# Substitutions in a nanobody against a DUF1871 family protein

The starting design is a 125-residue nanobody modelled with its CDR2 and CDR3 loops against a bacterial DUF1871 family protein.

Target: MSEHLDRAKALQKAIQKILIDEWDPIGVGDIPEAEDEYDSYVPEIYKMLISRKPKHELFEYLWWLETEHMGLTGDRQRTEIFAERLCNLAE

Starting design: QVQLQESGGGLVQAGGSLRLSCAASGRTVSSLTMGWYRQAPGKEREFVATIYRNGFALYADSVKGRFTISRDNAKNTVYLQMNSLKPEDTAVYYCAAVLKADFRDRFKPSGYDYWGQGTQVTVSS

Modelled complex:
């Protein structure tokens, strides 16, 4: 397995863990049947990170997921924290 | 403005099944977080199930594996399929909806803005 493939898998897994263990806007991280709830969001976040998109674009994507896709009230300050947390994975 | 109308309640023997329906008007069910609550005499209204806008469903521990919440966008209706019914499931069941849910209120009736009138489910032994 190439070193580039290993690094790509590691970044995607790091994104996945942040989404379910930390971000978790529905609050399902403790439910085993829901552990993959946010997995469908990983590819777009990964793409943004490898393309070095600015933090505000990642914020807008997370905000859209929370408020439009999931239908939550949202908390802008909290979403900013996770946008920065995810962006820092690519440093 | 959202209006909700439940149907499908009734009398059933223990071990039986019922499907409750909640027809919505004013907004599409795909734009709402919707849920079911129930209230037995002398008790507080308790959470049964929620379906989020993205289709994810949550259940109370007491109904997991027996009840299923689902959505039919074409009929603008949310269902609660109730299997393996027990006498302790006897209650008035209410459909509820909200445009924007808050995870901190996800089990609380105060997290929902719109309510139906309720439908009685009675499970006899």
């Amino acid at each position: 397995m190439s070193e580039h493939l290993d690094r790509a898998k590691a970044l995607q897994k790091a994104i996945q863990k942040i989404l379910i263990d930390e971000w978790d806007p529905i609050g399902v991280g403790d439910i085993p049947e829901a552990e993959d709830e946010y997995d469908s969001y990983v590819p777009e976040i990964y793409k943004m990170l490898i393309s070095r998109k600015p933090k505000h674009e990642l914020f807008e994507y997370l905000w859209w997921l929370e408020t439009e896709h999931m239908g939550l009230t949202g908390d802008r300050q909290r979403t900013e924290i996770f946008a920065e947390r995810l962006c820092n994975l690519a440093e | 403005q959202v209006q909700l109308q439940e149907s499908g309640g009734g009398l059933v023997q223990a071990g039986g099944s019922l499907r409750l329906s909640c027809a919505a008007s004013g907004r599409t069910v795909s734009s709402l977080t919707m849920g079911w609550y129930r209230q037995a005499p002398g008790k507080e209204r308790e959470f049964v199930a929620t379906i989020y806008r993205n289709g994810f469903a949550l259940y109370a521990d007491s109904v997991k594996g027996r009840f299923t919440i689902s959505r039919d966008n074409a009929k603008n209706t949310v269902y609660l399929q109730m299997n393996s019914l027990k006498p302790e499931d006897t209650a008035v069941y209410y459909c509820a909806a909200v445009l924007k849910a808050d995870f901190r209120d996800r089990f609380k009736p105060s997290g929902y803005d719109y309510w139906g009138q309720g439908t009685q489910v009675t499970v006899s032994s």

Numbering runs sequentially along each chain, not by an antibody scheme. Binder Y52, F56, F103 and R106 gather around the target's P25–V28 loop. Binder R53, N54, K100 and A101 meet target T67–T73, where a helix gives way to another loop. All structures are computed, and each substitution's effect is inferred from the predicted interface rather than measured.

## L58E and L99V

Do L58E and L99V make this binder stickier to the target?

Result: No, it is predicted to be less sticky. L58 in CDR2 grazes target I26, V28 and I31, and L99 in CDR3 grazes target G71. The variant has no reliable placement. A charge beside that nonpolar patch may be costly, but either substitution could be responsible. Neither is kept.

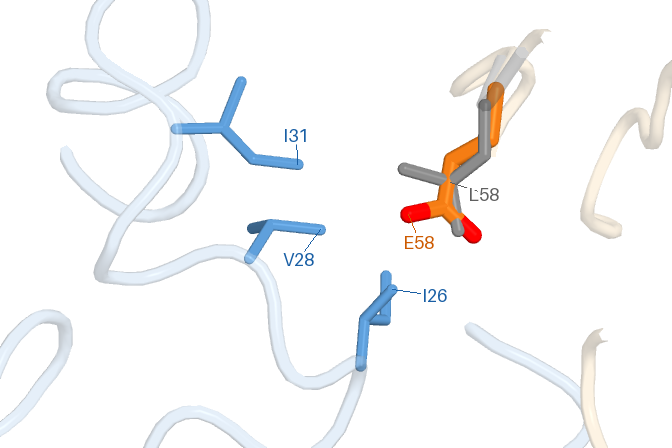
L58E near target I26, V28 and I31, with the old side chain gray, the new one orange and target residues blue. In every panel, a dashed line is a polar contact in that particular model; the text counts only contacts that most of the models share.

## F56N and D102Q

Do F56N and D102Q hurt binding?

Result: Yes, predicted binding suffers. F56 rests against target I26, V28, A34 and E37, while D102 in CDR3 skims target T73. The new pose is uncertain, perhaps because a small polar asparagine cannot cover the ring's mostly nonpolar patch. The starting design stays.

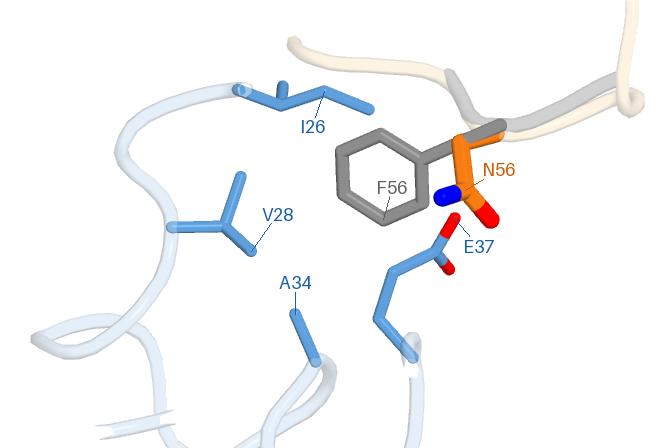
F56N laid onto the earlier pose, beside target I26, V28, A34 and E37.

## F103P

Does F103P compromise recognition of the target?

Result: No, predicted recognition improves greatly. Proline keeps phenylalanine's contacts with target P25 and I26 and also reaches L72, while binder R53 gains a backbone hydrogen bond with target M70. Proline restricts its own backbone, which may hold CDR3 in a suitable shape. This becomes the best design so far.

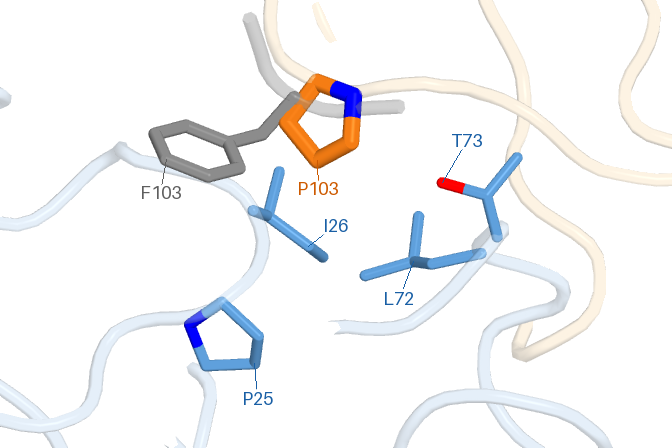
F103P with target P25, I26, L72 and T73.

## D102I

Does D102I make the binder stickier?

Result: No, it is predicted to be far less sticky, and is dropped. D102 only brushes target T73, yet isoleucine leaves no dependable pose. That contact cannot explain the loss; aspartate may help shape CDR3.

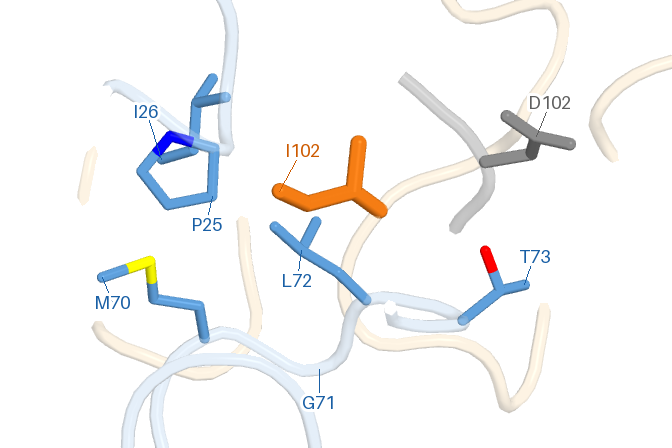
D102I laid onto the earlier pose, near target G71, L72 and T73.

## R53Y and A101V

Do R53Y and A101V hurt binding?

Result: Yes, computed binding falls sharply. R53 forms a salt bridge with target E68 and hydrogen-bonds to its backbone, while A101 pairs backbones with target G71 and T73. The variant cannot be placed reliably. Tyrosine lacks the charge for that bridge, though valine may also contribute. Both are dropped.

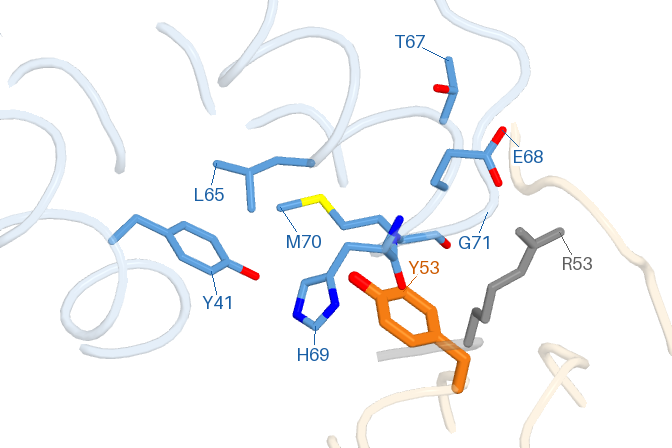
R53Y near target E68, M70 and G71.

## Y52Q and K100R

Do Y52Q and K100R compromise recognition?

Result: Yes, modelled recognition is compromised. Y52 spans target I26 and L72, whereas glutamine reaches only I26. R100 retains lysine's bonds to target T67 and E68. Binder R53 also loses hold of target M70, and binder N54 loses a hydrogen bond to target Y41. The missing ring is a plausible but unproven cause. Neither substitution is kept.

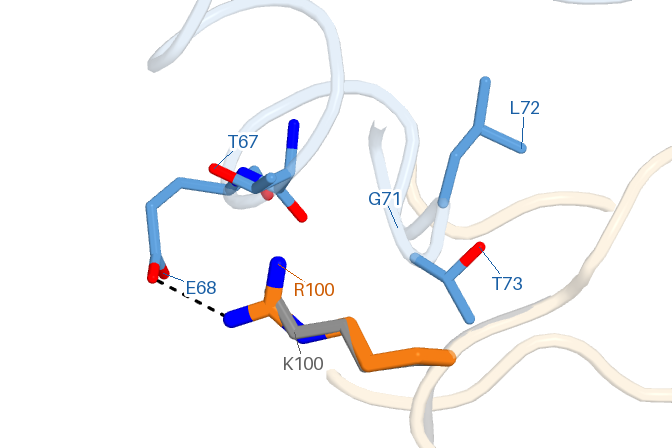
K100R with target T67, E68, L72 and T73.

## R106D

Does R106D make the binder stickier?

Result: No, it is expected to be less sticky. R106 hydrogen-bonds to the backbone of target I26 and G27; aspartate makes no lasting contact. It is probably too short, and cannot donate hydrogen bonds to carbonyls. Arginine stays.

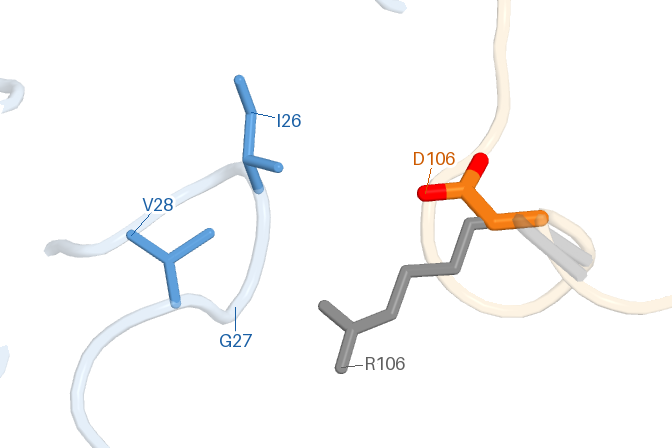
R106D beside target I26, G27 and V28.

## F56K

Does F56K hurt binding?

Result: Yes, it weakens predicted binding. Phenylalanine's packing gives way to glancing contacts with target I26, A34, D36 and E37. Despite the nearby acids, this patch seems to prefer a nonpolar ring to a positive charge. F56 is retained.

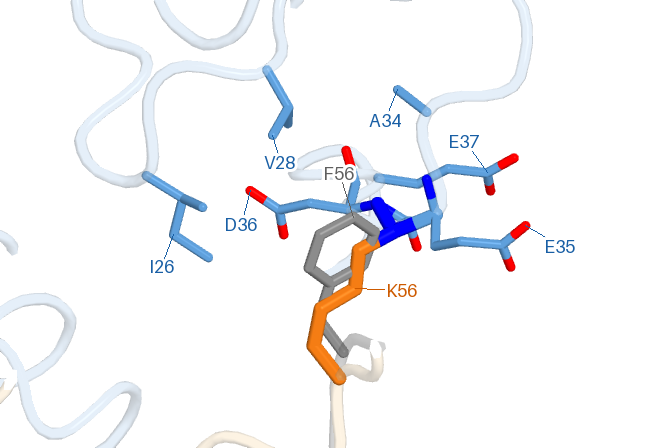
F56K among target I26, V28, A34, D36 and E37.

## Y52R

Does Y52R compromise recognition?

Result: Yes, predicted recognition is severely compromised. Tyrosine lies against target I26 and L72, and with arginine no trustworthy pose emerges. Like glutamine, arginine probably suits these greasy side chains less well than an aromatic ring does. Y52 stays.

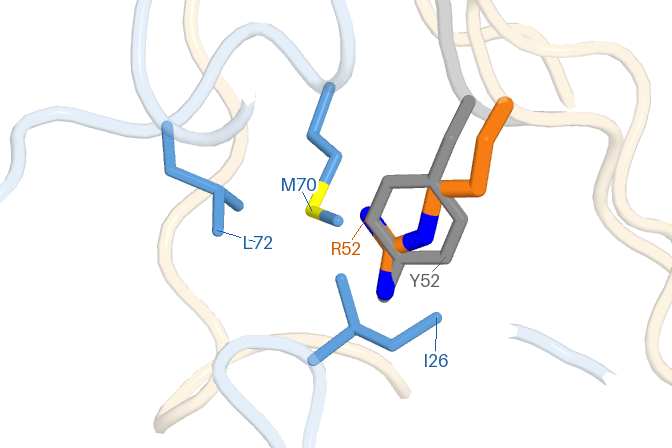
Y52R with target I26, M70 and L72.

## R53Y

Does R53Y alone make the binder stickier?

Result: No, it is modelled as far less sticky, and is dropped. Arginine engages target E68, M70 and G71, while tyrosine again leaves the pose unresolved. This substitution is thus damaging without A101V, plausibly through loss of the salt bridge.

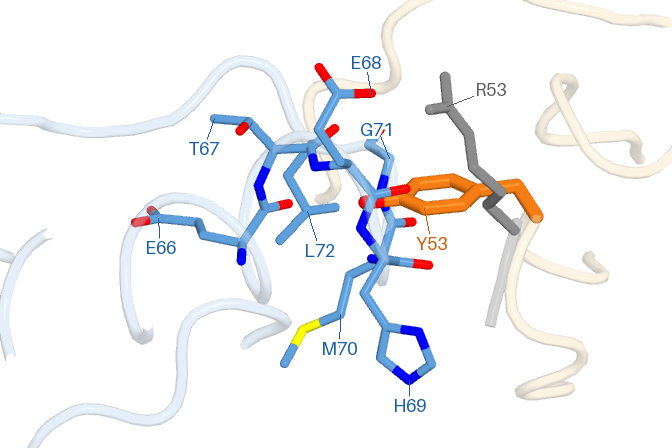
R53Y laid onto the earlier pose, near target E68, M70 and G71.

## S31R and N54A

Do S31R and N54A hurt binding?

Result: Yes, predicted binding suffers badly. S31 in CDR1 has no stable contact, and arginine there adds a salt bridge to target E68. However, A54 loses asparagine's hydrogen bonds to target E37, Y41 and H69, and binder R53 loses its backbone bond to target M70. Alanine may be too small, or the new arginine may crowd the binder's other positive charges. Neither is kept.

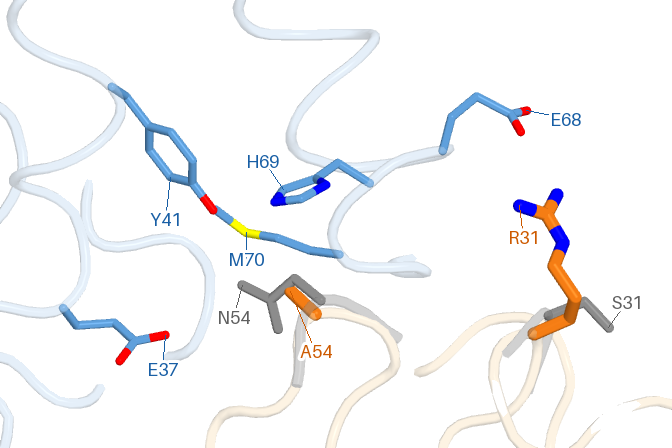
N54A and S31R with target E37, Y41, E68, H69 and M70.

## N54M and A101L

Do N54M and A101L compromise recognition?

Result: No, computed recognition improves. Methionine still lies against target H69 and M70 but gives up asparagine's hydrogen bonds, so these appear dispensable. L101 preserves the backbone pairing with target G71 and T73, while binder R53 loses contact with target M70. Larger nonpolar side chains may fit better, but the contacts do not explain the gain or assign credit. Both join the best design so far.

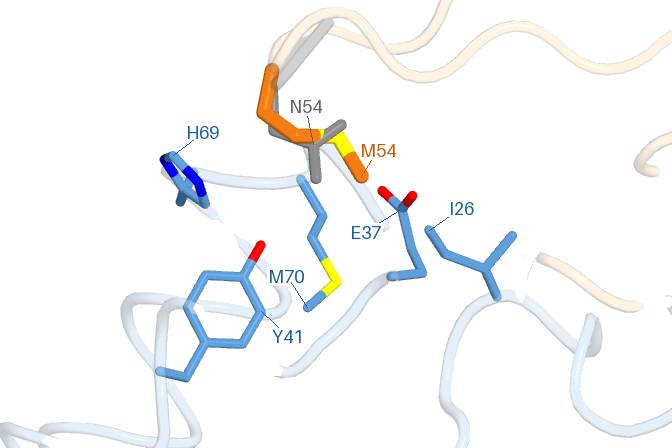
N54M with target E37, Y41, H69 and M70.

## L99F and R106Y

Do L99F and R106Y make the binder stickier?

Result: No, it is predicted to be less sticky. F99, like leucine, only skims target G71. Y106 loses arginine's hydrogen bond to target G27 and finds no steady partner, which may outweigh new contacts from binder M54 and P103 to target I26. Both are dropped.

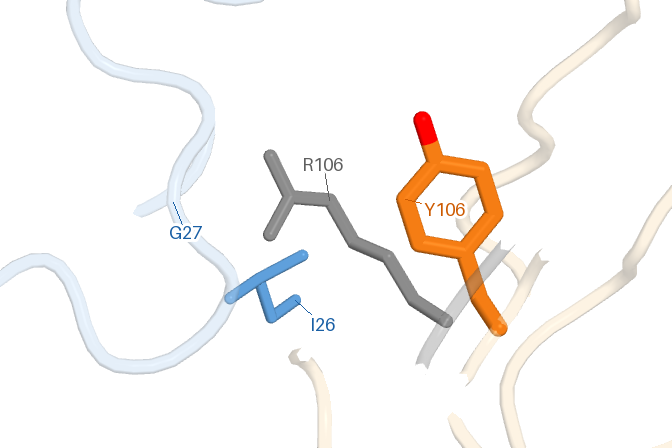
R106Y beside target I26 and G27.

## R53K and D102Y

Do R53K and D102Y hurt binding?

Result: Yes, modelled binding drops steeply. R53's bonds to target E68 and D102's light touch on target T73 give way to an uncertain pose. Lysine keeps the charge but lacks arginine's reach and forked tip. Replacing D102 can be costly by itself, however, so blame is unclear. Neither is kept.

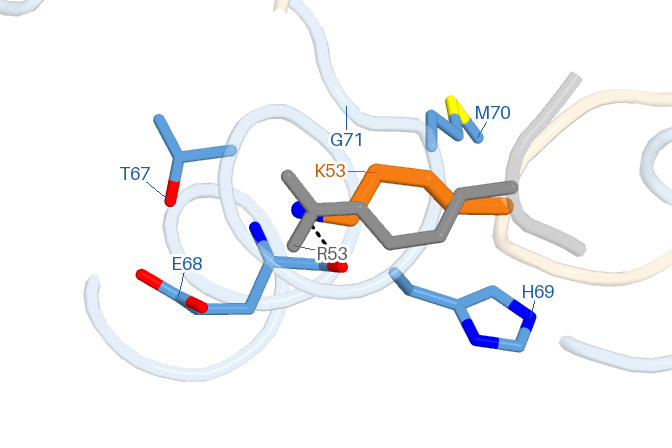
R53K near target E68, M70 and G71.

## L101S and D102T

Do L101S and D102T compromise recognition?

Result: Yes, predicted recognition is much poorer. L101 pairs with the backbone of target G71 and T73, and D102 sits lightly against T73. The variant has no convincing placement, perhaps because this stretch of CDR3 changes shape. Both are discarded.

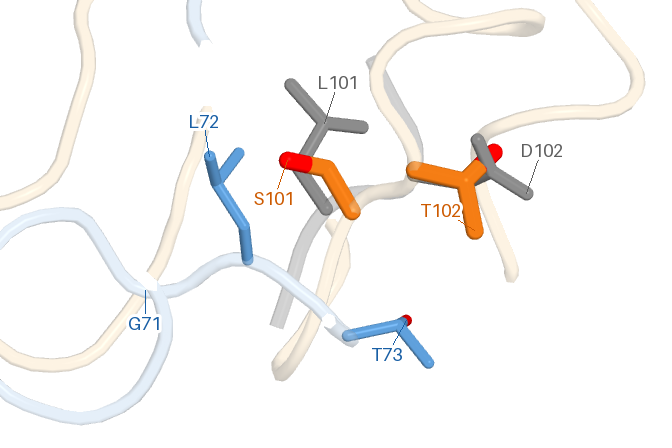
L101S and D102T beside target G71, L72 and T73.

## T33V and R106K

Do T33V and R106K make the binder stickier?

Result: Yes, it is predicted to be stickier. In CDR1, valine replaces threonine's hydroxyl with a methyl and settles against target G71, previously only grazed. K106 hydrogen-bonds to the backbone of target I26 as well as G27. Binder R53 regains target M70, while binder K100 loses its hydrogen bond to target T67. Either substitution may drive the gain, and both carry forward.

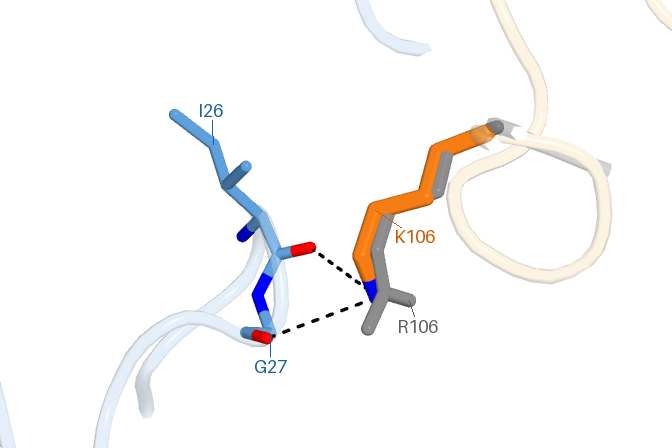
R106K beside target I26 and G27.

## L101V

Does L101V hurt binding?

Result: Yes, computed binding weakens. The backbone bonds to target G71 and T73 persist, but binder P103 trades contact with target L72 for I26. Valine branches closer to the backbone than leucine and may nudge the loop. Leucine stays.

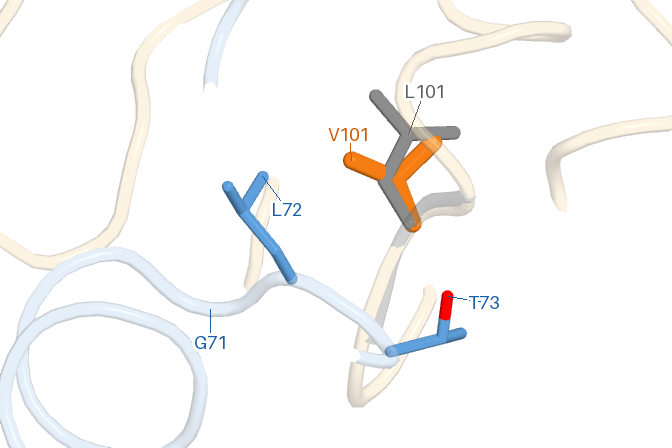
L101V with target G71, L72 and T73.

## What this target wants from a binder

The best design overall carries T33V, N54M, A101L, F103P and R106K. It ranks far above the start, and its interface is predicted with confidence.

Final design: QVQLQESGGGLVQAGGSLRLSCAASGRTVSSLVMGWYRQAPGKEREFVATIYRMGFALYADSVKGRFTISRDNAKNTVYLQMNSLKPEDTAVYYCAAVLKLDPRDKFKPSGYDYWGQGTQVTVSS

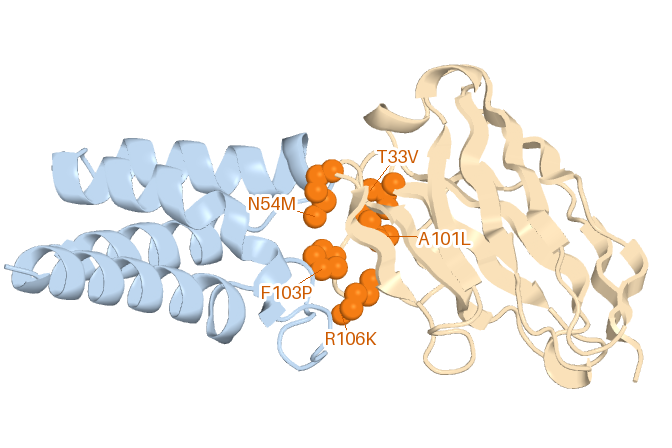
The final complex, with the target pale blue, the binder pale orange and side chains that differ from the start as orange spheres.

The predictions favor nonpolar cover for the target surface around I26 and L72: aromatic rings at binder positions 52 and 56, and proline at 103. They also favor binder R53 and K100 facing the acidic target E68, and a long, positive hydrogen-bond donor at 106 to reach the target backbone at G27.

At binder position 101, which pairs backbones with target G71 and T73, leucine is preferred to valine. Nonpolar V33 and M54 belong to favored variants, though neither is tested alone.

The predictions argue against charged or small polar replacements at 52 and 56, tyrosine at 53, and aspartate at 106. They also favor leaving D102 alone: its target contact is faint, yet every variant that replaces it fares worse.